Designing a minibinder against a DUF4232 domain-containing protein

Our target is a DUF4232 domain-containing protein from Pseudonocardiaceae, possibly just one domain of it.

Target sequence: MRTMAGAILVAGVVFTACGGPTGGPAQPTGNDNTATSPRTTAHPVSLSKPENEGVRCTAEMLQGRIELQDQGAGQRYGQLVVTNVSDRACQLYGYAGLELVSSARGERLPTNVERVDEPGPSLVRLAPGERAAMSLHWGVVPGSGEPYDRPCQPEADVLSVIPPDETEPFRVPWSFGVVCQQGRIEAGAFHGL

Starting binder sequence: GEREDARYFRRVQRYMRRLYRRGEAGYDDLLAFVDRVRADYPERRYRRYIRDLYALARRLAAQ

Modelled complex:
Amino acid sequence: MRTMAGAILVAGVVFTACGGPTGGPAQPTGNDNTATSPRTTAHPVSLSKPENEGVRCTAEMLQGRIELQDQGAGQRYGQLVVTNVSDRACQLYGYAGLELVSSARGERLPTNVERVDEPGPSLVRLAPGERAAMSLHWGVVPGSGEPYDRPCQPEADVLSVIPPDETEPFRVPWSFGVVCQQGRIEAGAFHGL
Amino acid sequence: GEREDARYFRRVQRYMRRLYRRGEAGYDDLLAFVDRVRADYPERRYRRYIRDLYALARRLAAQ
Repeated sequence: MRTMAGAILVAGVVFTACGGPTGGPAQPTGNDNTATSPRTTAHPVSLSKPENEGVRCTAEMLQGRIELQDQGAGQRYGQLVVTNVSDRACQLYGYAGLELVSSARGERLPTNVERVDEPGPSLVRLAPGERAAMSLHWGVVPGSGEPYDRPCQPEADVLSVIPPDETEPFRVPWSFGVVCQQGRIEAGAFHGL
Repeated sequence: GEREDARYFRRVQRYMRRLYRRGEAGYDDLLAFVDRVRADYPERRYRRYIRDLYALARRLAAQ
């Protein structure tokens, strides 16, 4: 199939990359979901008022950075390292939502997080000052199905990060080039450092 | 057409040089990259262009 004429490429594909990031955090509505059915309150989940439950880490409690760990040619391996900069302990469970951003233009770039089970989710408790990380893996060279004659997409300079089960993001500098395959990032779950 | 093909593969060469200059692709990555291009352009009329891409990868690595 040689389509250099490549319908594929016609595929200028329209720049409609796969629509926005699939990695919207699981539920943006980590709070009061009881308003759904206007009926009597048959709402299923009633936390039994656990007054001692840990607090989820929110965006304002965290600061982050990307630490590059290794690079095979064309591949990058790093970590999103987050620090609890608040004065309270908080918890992380699972995967942050990630979105590549060009801050100069206020533009979101295609980003597709693939959650991998290396490691899978576990509860991470962070006292003030403690850190956690998500392992990240991405490619910087066009892959199959992408144009070979130009960068696969624009370069980000910011990674927008939404903590697990939260809706508000915090920003992390990104200086690691393009992310090919429509912003494909393989991410492990948060783990303690 | 043939002119468009030539123009396209010149852009591929230019991008390969950029990848190499920026340290984004080393020699083995450029070979893997050209292998992918070859897989997408298997027809005989592209064979010379593909050969030239491999030659470019070798020249970049020899600098």

The complexes are modeled and the binding outcomes are predicted from them, so neither is a measurement.

We begin with D40L, in the binder's second helix, which is predicted to be severely damaging. The aspartate both rests against the target's Y148 and hydrogen-bonds to it. Leucine keeps the contact but cannot make the bond, and as the binder shifts, its V12 and Y41 lose Y148 too. The bond may therefore help position this whole cluster.

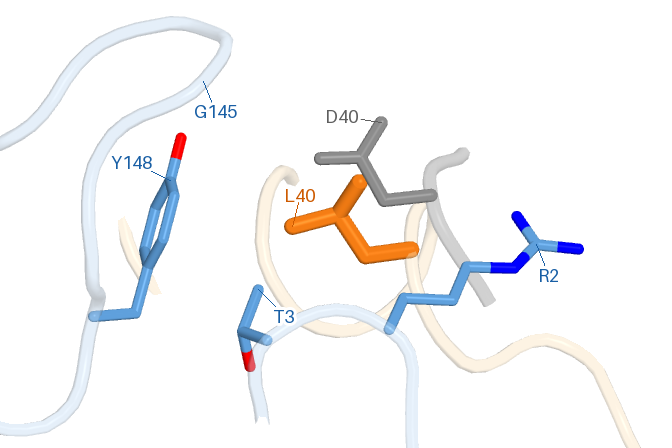
D40L near the target's G145 and Y148, with the old side chain in gray, the new one in orange and target residues in blue. In every panel, a dashed line is a polar contact in that particular model; only those that persist from model to model count as bonds in the text.

Back on the starting design, Y15L in the first helix is predicted to be tolerated. Tyrosine lies along the target's P142, D149, R150 and P151, and leucine, in a shifted pose, reaches all but D149. The aromatic ring seems dispensable, but without a gain we keep it.

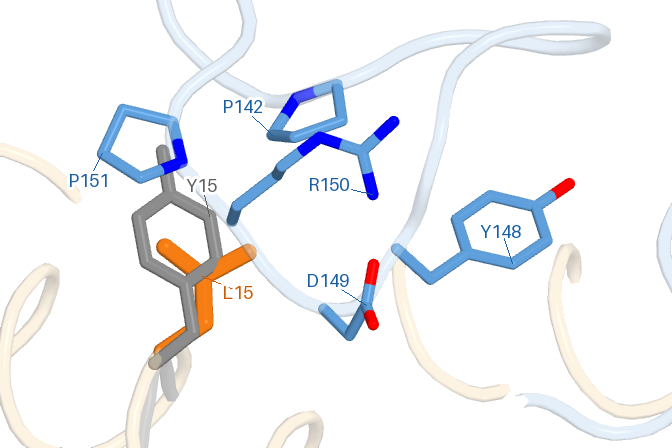
Y15L beside the target's P142, D149, R150 and P151, with the old binder overlaid on the new pose.

D29E, in the second helix, comes out neutral in the prediction and is set aside. The longer acid still touches the target's A73 but gives up a hydrogen bond to the G74 backbone, apparently an affordable loss here.

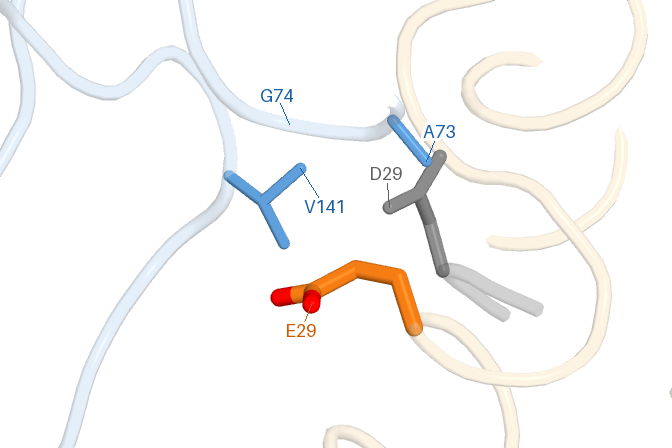
D29E with the target's A73, G74 and V141.

For D29N+R36K+Y41W, the prediction is heavy damage. Binder positions 29 and 36 lose their hydrogen bonds to the target backbone, at G74 and P142 respectively. Tryptophan only grazes the target's Y148, where tyrosine meets both Y148 and M4. Several contacts weaken at once, so we cannot blame one mutation.

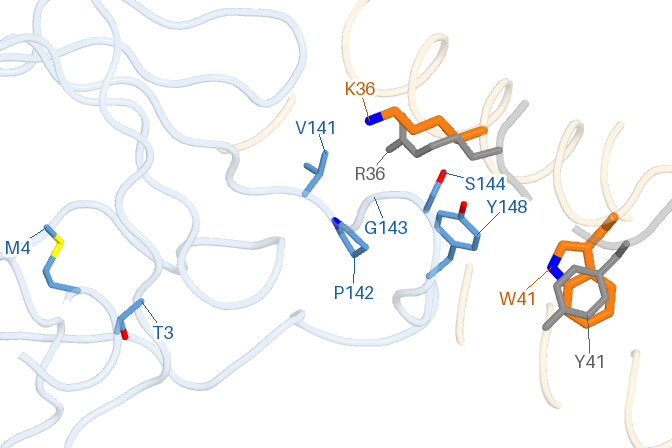
R36K+Y41W among the target's M4, P142, G143 and Y148.

The candidate V12N+Y15I+Y41F is predicted to be highly damaging. The original residues all touch the target's loop from Y148 to P151, and the variant has no reliable placement. A polar asparagine may suit Y148 less well than valine does, but we have no new contacts to check that against.

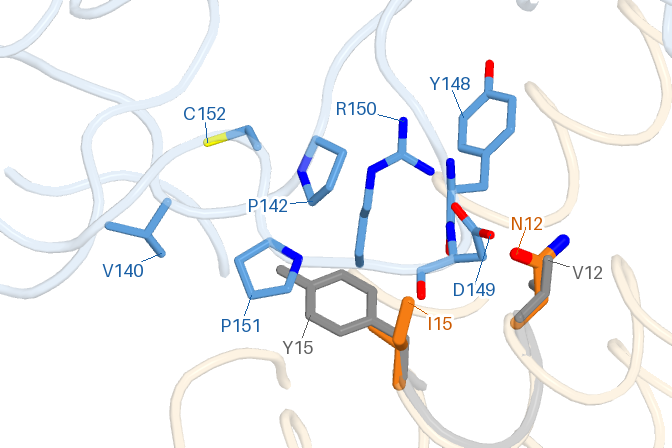
V12N+Y15I overlaid on the earlier pose, near the target's P142, Y148, D149 and P151.

What about Y15D alone? It is predicted to be severely damaging, and no convincing complex forms. Since leucine is acceptable here, losing the ring is an unlikely explanation. More plausibly, a short acid covers the target's prolines poorly and is repelled by its D149.

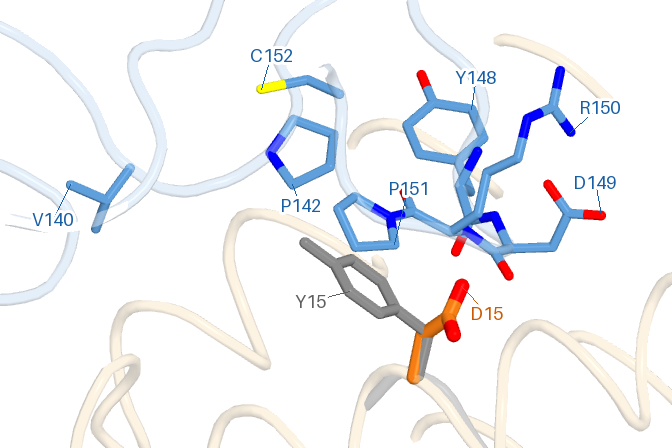
Y15D overlaid on the earlier pose, beside the target's P142, D149, R150 and P151.

Y15E+R18F+E24D is predicted to be very damaging as well, leaving the binding mode uncertain. It puts an acid near the target's D149, removes the salt bridge from binder R18 to target E155, and shortens a loop residue that touches the target's V140. Any of these could contribute. The starting design remains the running best.

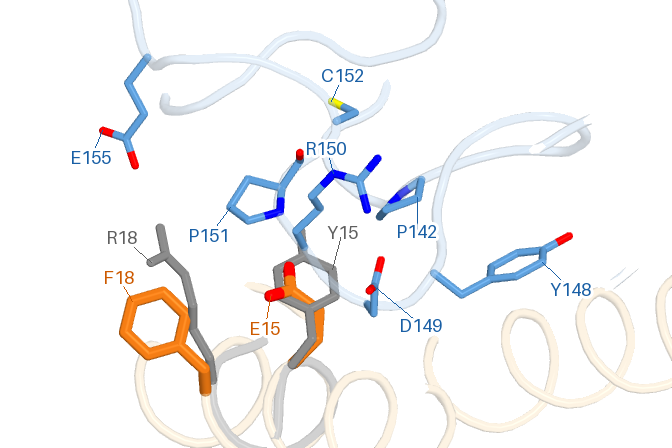
Y15E+R18F overlaid on the earlier pose, near the target's D149, R150, P151 and E155.

Now take V37L, in the second helix, which is predicted to be strongly advantageous. Both side chains sit against the target's Y148, but with the larger one the binder settles differently. Binder E24 gains a backbone hydrogen bond to target R76, binder D29 forms a salt bridge with that arginine, and binder A32 takes over from D29 in packing against target A73. Binder Y15 lets go of target P142. The benefit may come from this reseating more than from the extra carbon itself. This candidate becomes the running best.

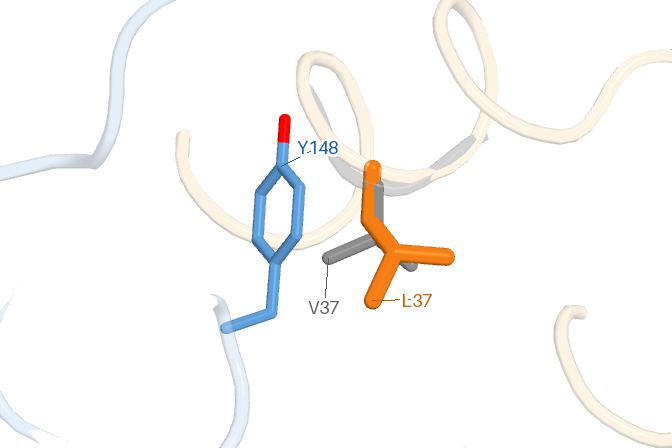
V37L against the target's Y148, with the old binder overlaid on the new pose.

On that background, Y8F+D29N+R36L is predicted to do major damage. Phenylalanine preserves the contact with the target's D149. Asparagine, however, loses the salt bridge to target R76 and the hydrogen bond to G74, while leucine cannot bond to the target's P142 backbone. These polar losses are likely culprits, though none is tested alone.

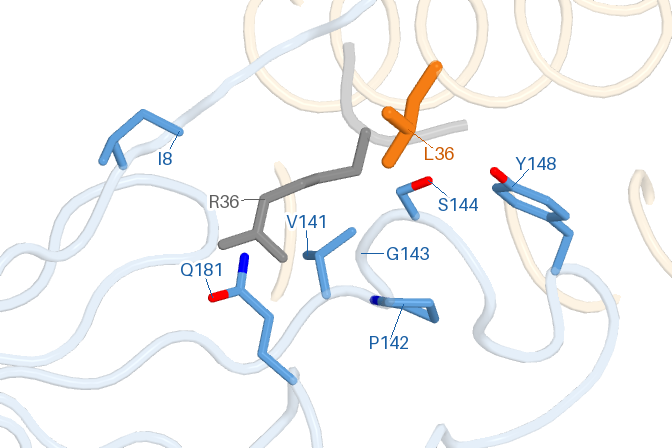
R36L with the target's V141, P142, G143 and Y148.

D52N, in the third helix, is predicted to be damaging. Neither residue makes a lasting contact with the target, yet the pose moves: binder D29 loses its salt bridge to target R76, while binder R18 gains one to target E155. The contacts do not explain how this mutation causes the shift.

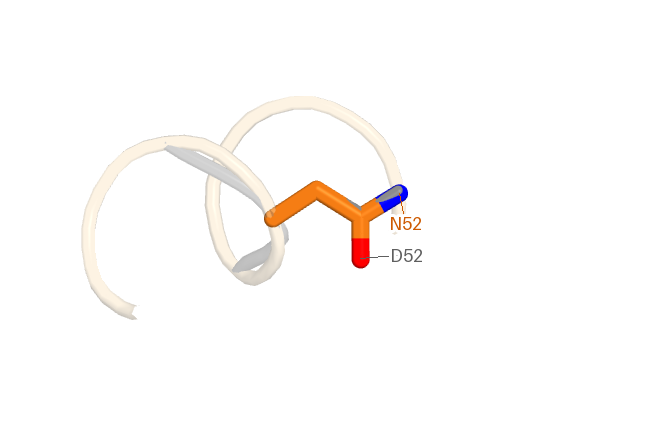
D52N with the old binder overlaid on the new pose and no target residue close enough to draw.

With A25M+D28S+R36Q, the predicted effect is advantageous. Binder A25 and D28 hardly reach the target, whereas methionine lies against its hydrophobic V140 and serine hydrogen-bonds to its A73 backbone. Glutamine gives up arginine's bond to target P142, keeps its contacts with Y148, and touches V141 in place of binder F33. Binder D29 also picks up target G72. We cannot divide the credit, and all three mutations join V37L in the running best.

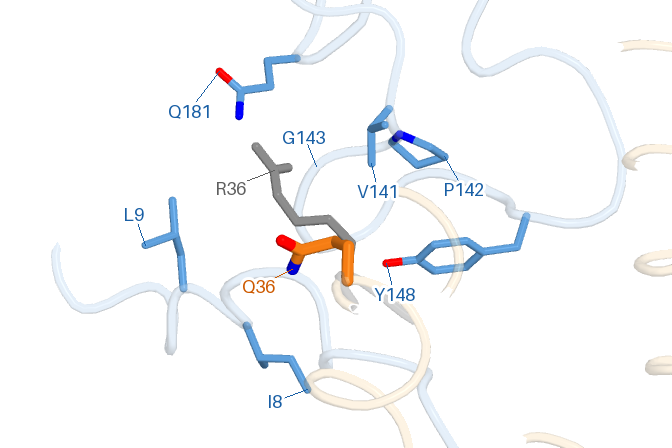
R36Q among the target's V141, P142, G143 and Y148.

M25L is predicted to be tolerated. Leucine retains the target's V140 and adds V141, which also trades binder Q36 for F33. Either hydrophobic side chain seems to serve this patch, and methionine stays.

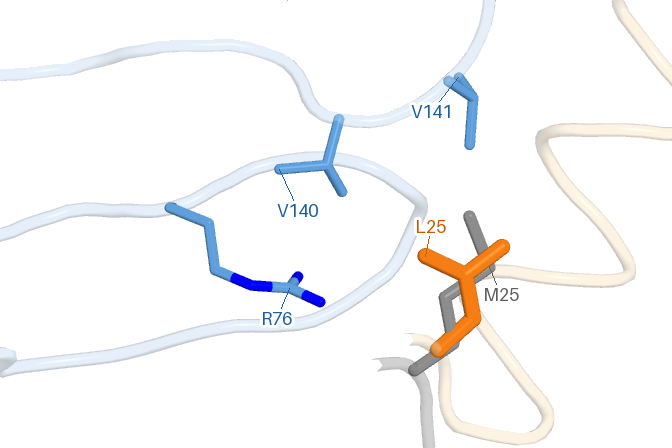
M25L beside the target's R76, V140 and V141.

Next comes R11H+D29L+D40Q, predicted to be severely damaging, with no dependable docking arrangement. In the running best, R11 pairs with the target's D149, D29 bonds to the target's A73, G74 and R76, and D40 bonds to the target's Y148. Disturbing all three sites probably removes too much polar anchoring, and a leucine side chain can replace none of aspartate's bonds.

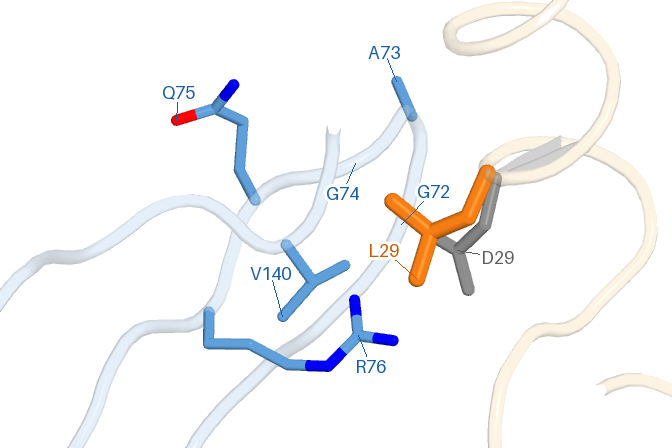
D29L overlaid on the earlier pose, near the target's G72, A73, G74 and R76.

The prediction for Y46L is essentially no change, so it is not adopted. This third-helix position touches the target's M4 in the starting design, but by now neither tyrosine nor leucine holds a consistent contact.

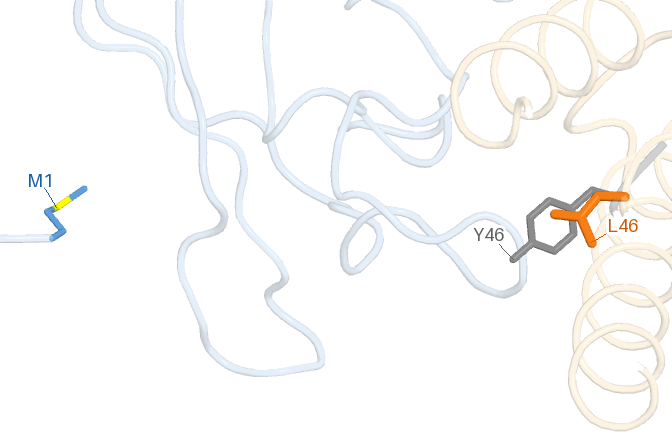
Y46L with the target's M1.

Y15R+E24A+L37V is predicted to be tolerated, leaving the running best in place. Arginine covers the target's D149, R150 and P151 as tyrosine does. Alanine keeps the hydrogen bond to target R76, which runs through the backbone, and valine still meets target Y148. Notice that this reverses V37L at no net cost. Perhaps the mutations adopted since then support the pose, or the two accompanying ones compensate.

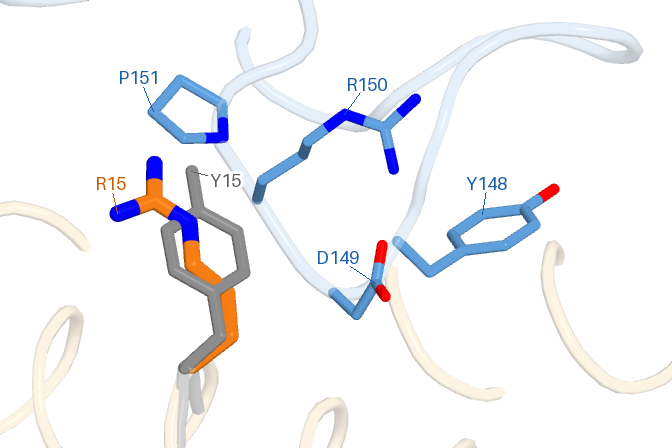
Y15R alongside the target's Y148, D149, R150 and P151.

We turn to Y15E+Q36N+Y46H, which is predicted to be damaging. Glutamate loses the target's P151 and sits by the like-charged D149. Asparagine exchanges contact with target V141 for a hydrogen bond to the P142 backbone, histidine stays uninvolved, and binder Y41 slips off target Y148. The result of Y15D makes the acid a suspect, although this combination cannot prove it.

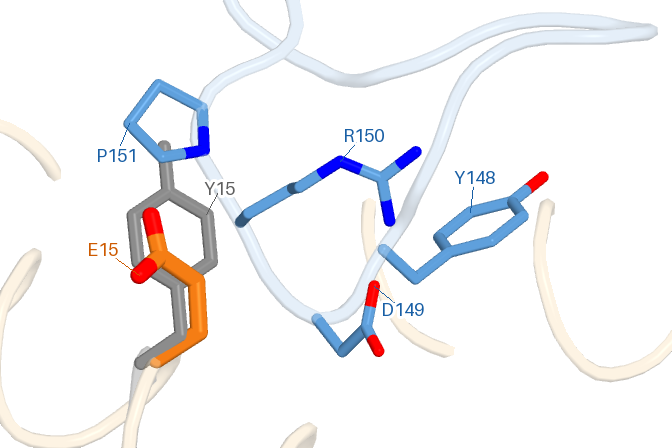
Y15E alongside the target's Y148, D149, R150 and P151.

Y8H, in the first helix, is predicted to be neutral and is not kept. Histidine leans on the target's D149 just as tyrosine does, suggesting that a smaller ring is enough.

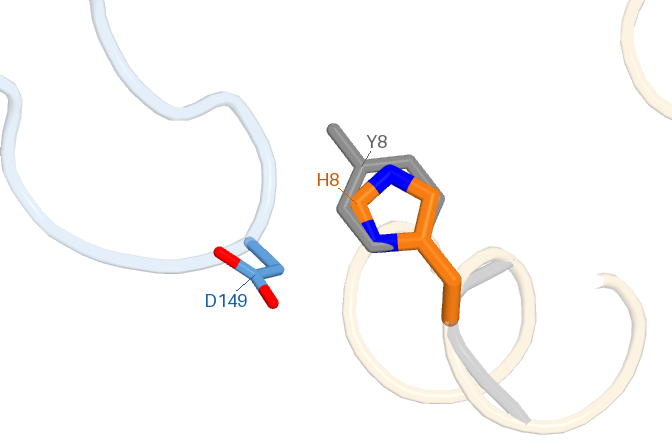
Y8H by the target's D149, with the old binder overlaid on the new pose.

R11K is predicted to be tolerated, with no gain to carry forward. Lysine stays against the target's D149 without arginine's salt bridge. That bridge may be dispensable, or new contacts from binder M25 to target V141 and from binder L37 to target Y148 may offset its loss.

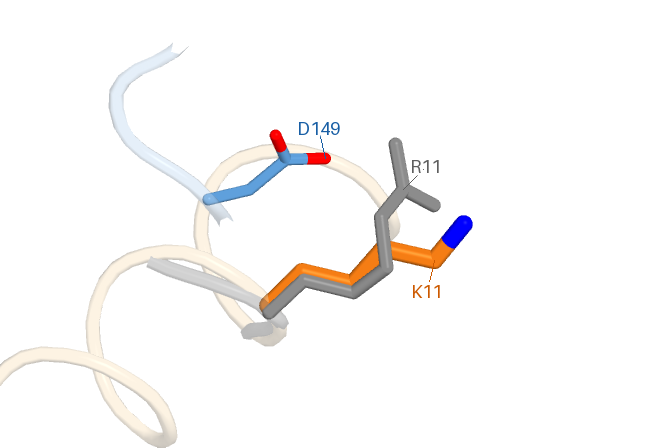
R11K by the target's D149.

The best design overall is V37L+A25M+D28S+R36Q, which has a confidently modeled interface and is predicted to be far better than the start.

Its sequence is: GEREDARYFRRVQRYMRRLYRRGEMGYSDLLAFVDQLRADYPERRYRRYIRDLYALARRLAAQ

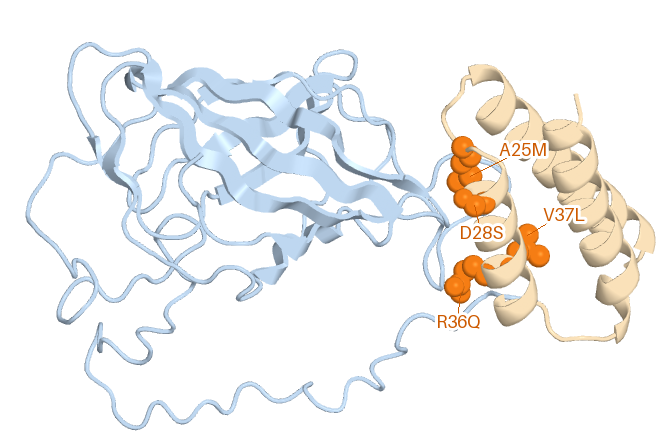
The whole final complex, with the target in pale blue, the binder in pale orange and the side chains of A25M+D28S+R36Q+V37L as orange spheres.

So what does this target want? The predictions favor a binder that surrounds the target's Y148, using hydrophobic or aromatic side chains at binder positions 12, 33, 37 and 41, together with Q36 and a hydrogen-bonding D40. Leucine at 37 gives the largest gain, although valine works in a later combination. At a second site, they favor binder D29 bonding to the target's A73, G74 and R76, flanked by a small polar residue at 28 and methionine or leucine at 25 to cover target V140.

Along the target's D149 to P151 there is more freedom: the binder can have tyrosine or histidine at 8, arginine or lysine at 11, and tyrosine, leucine or, in the combination tried, arginine at 15. The predictions argue against an acid at 15, leucine at 40 and combinations that remove the charge at 29. They also disfavor D52N, a reminder that a position away from the interface is not automatically free to change.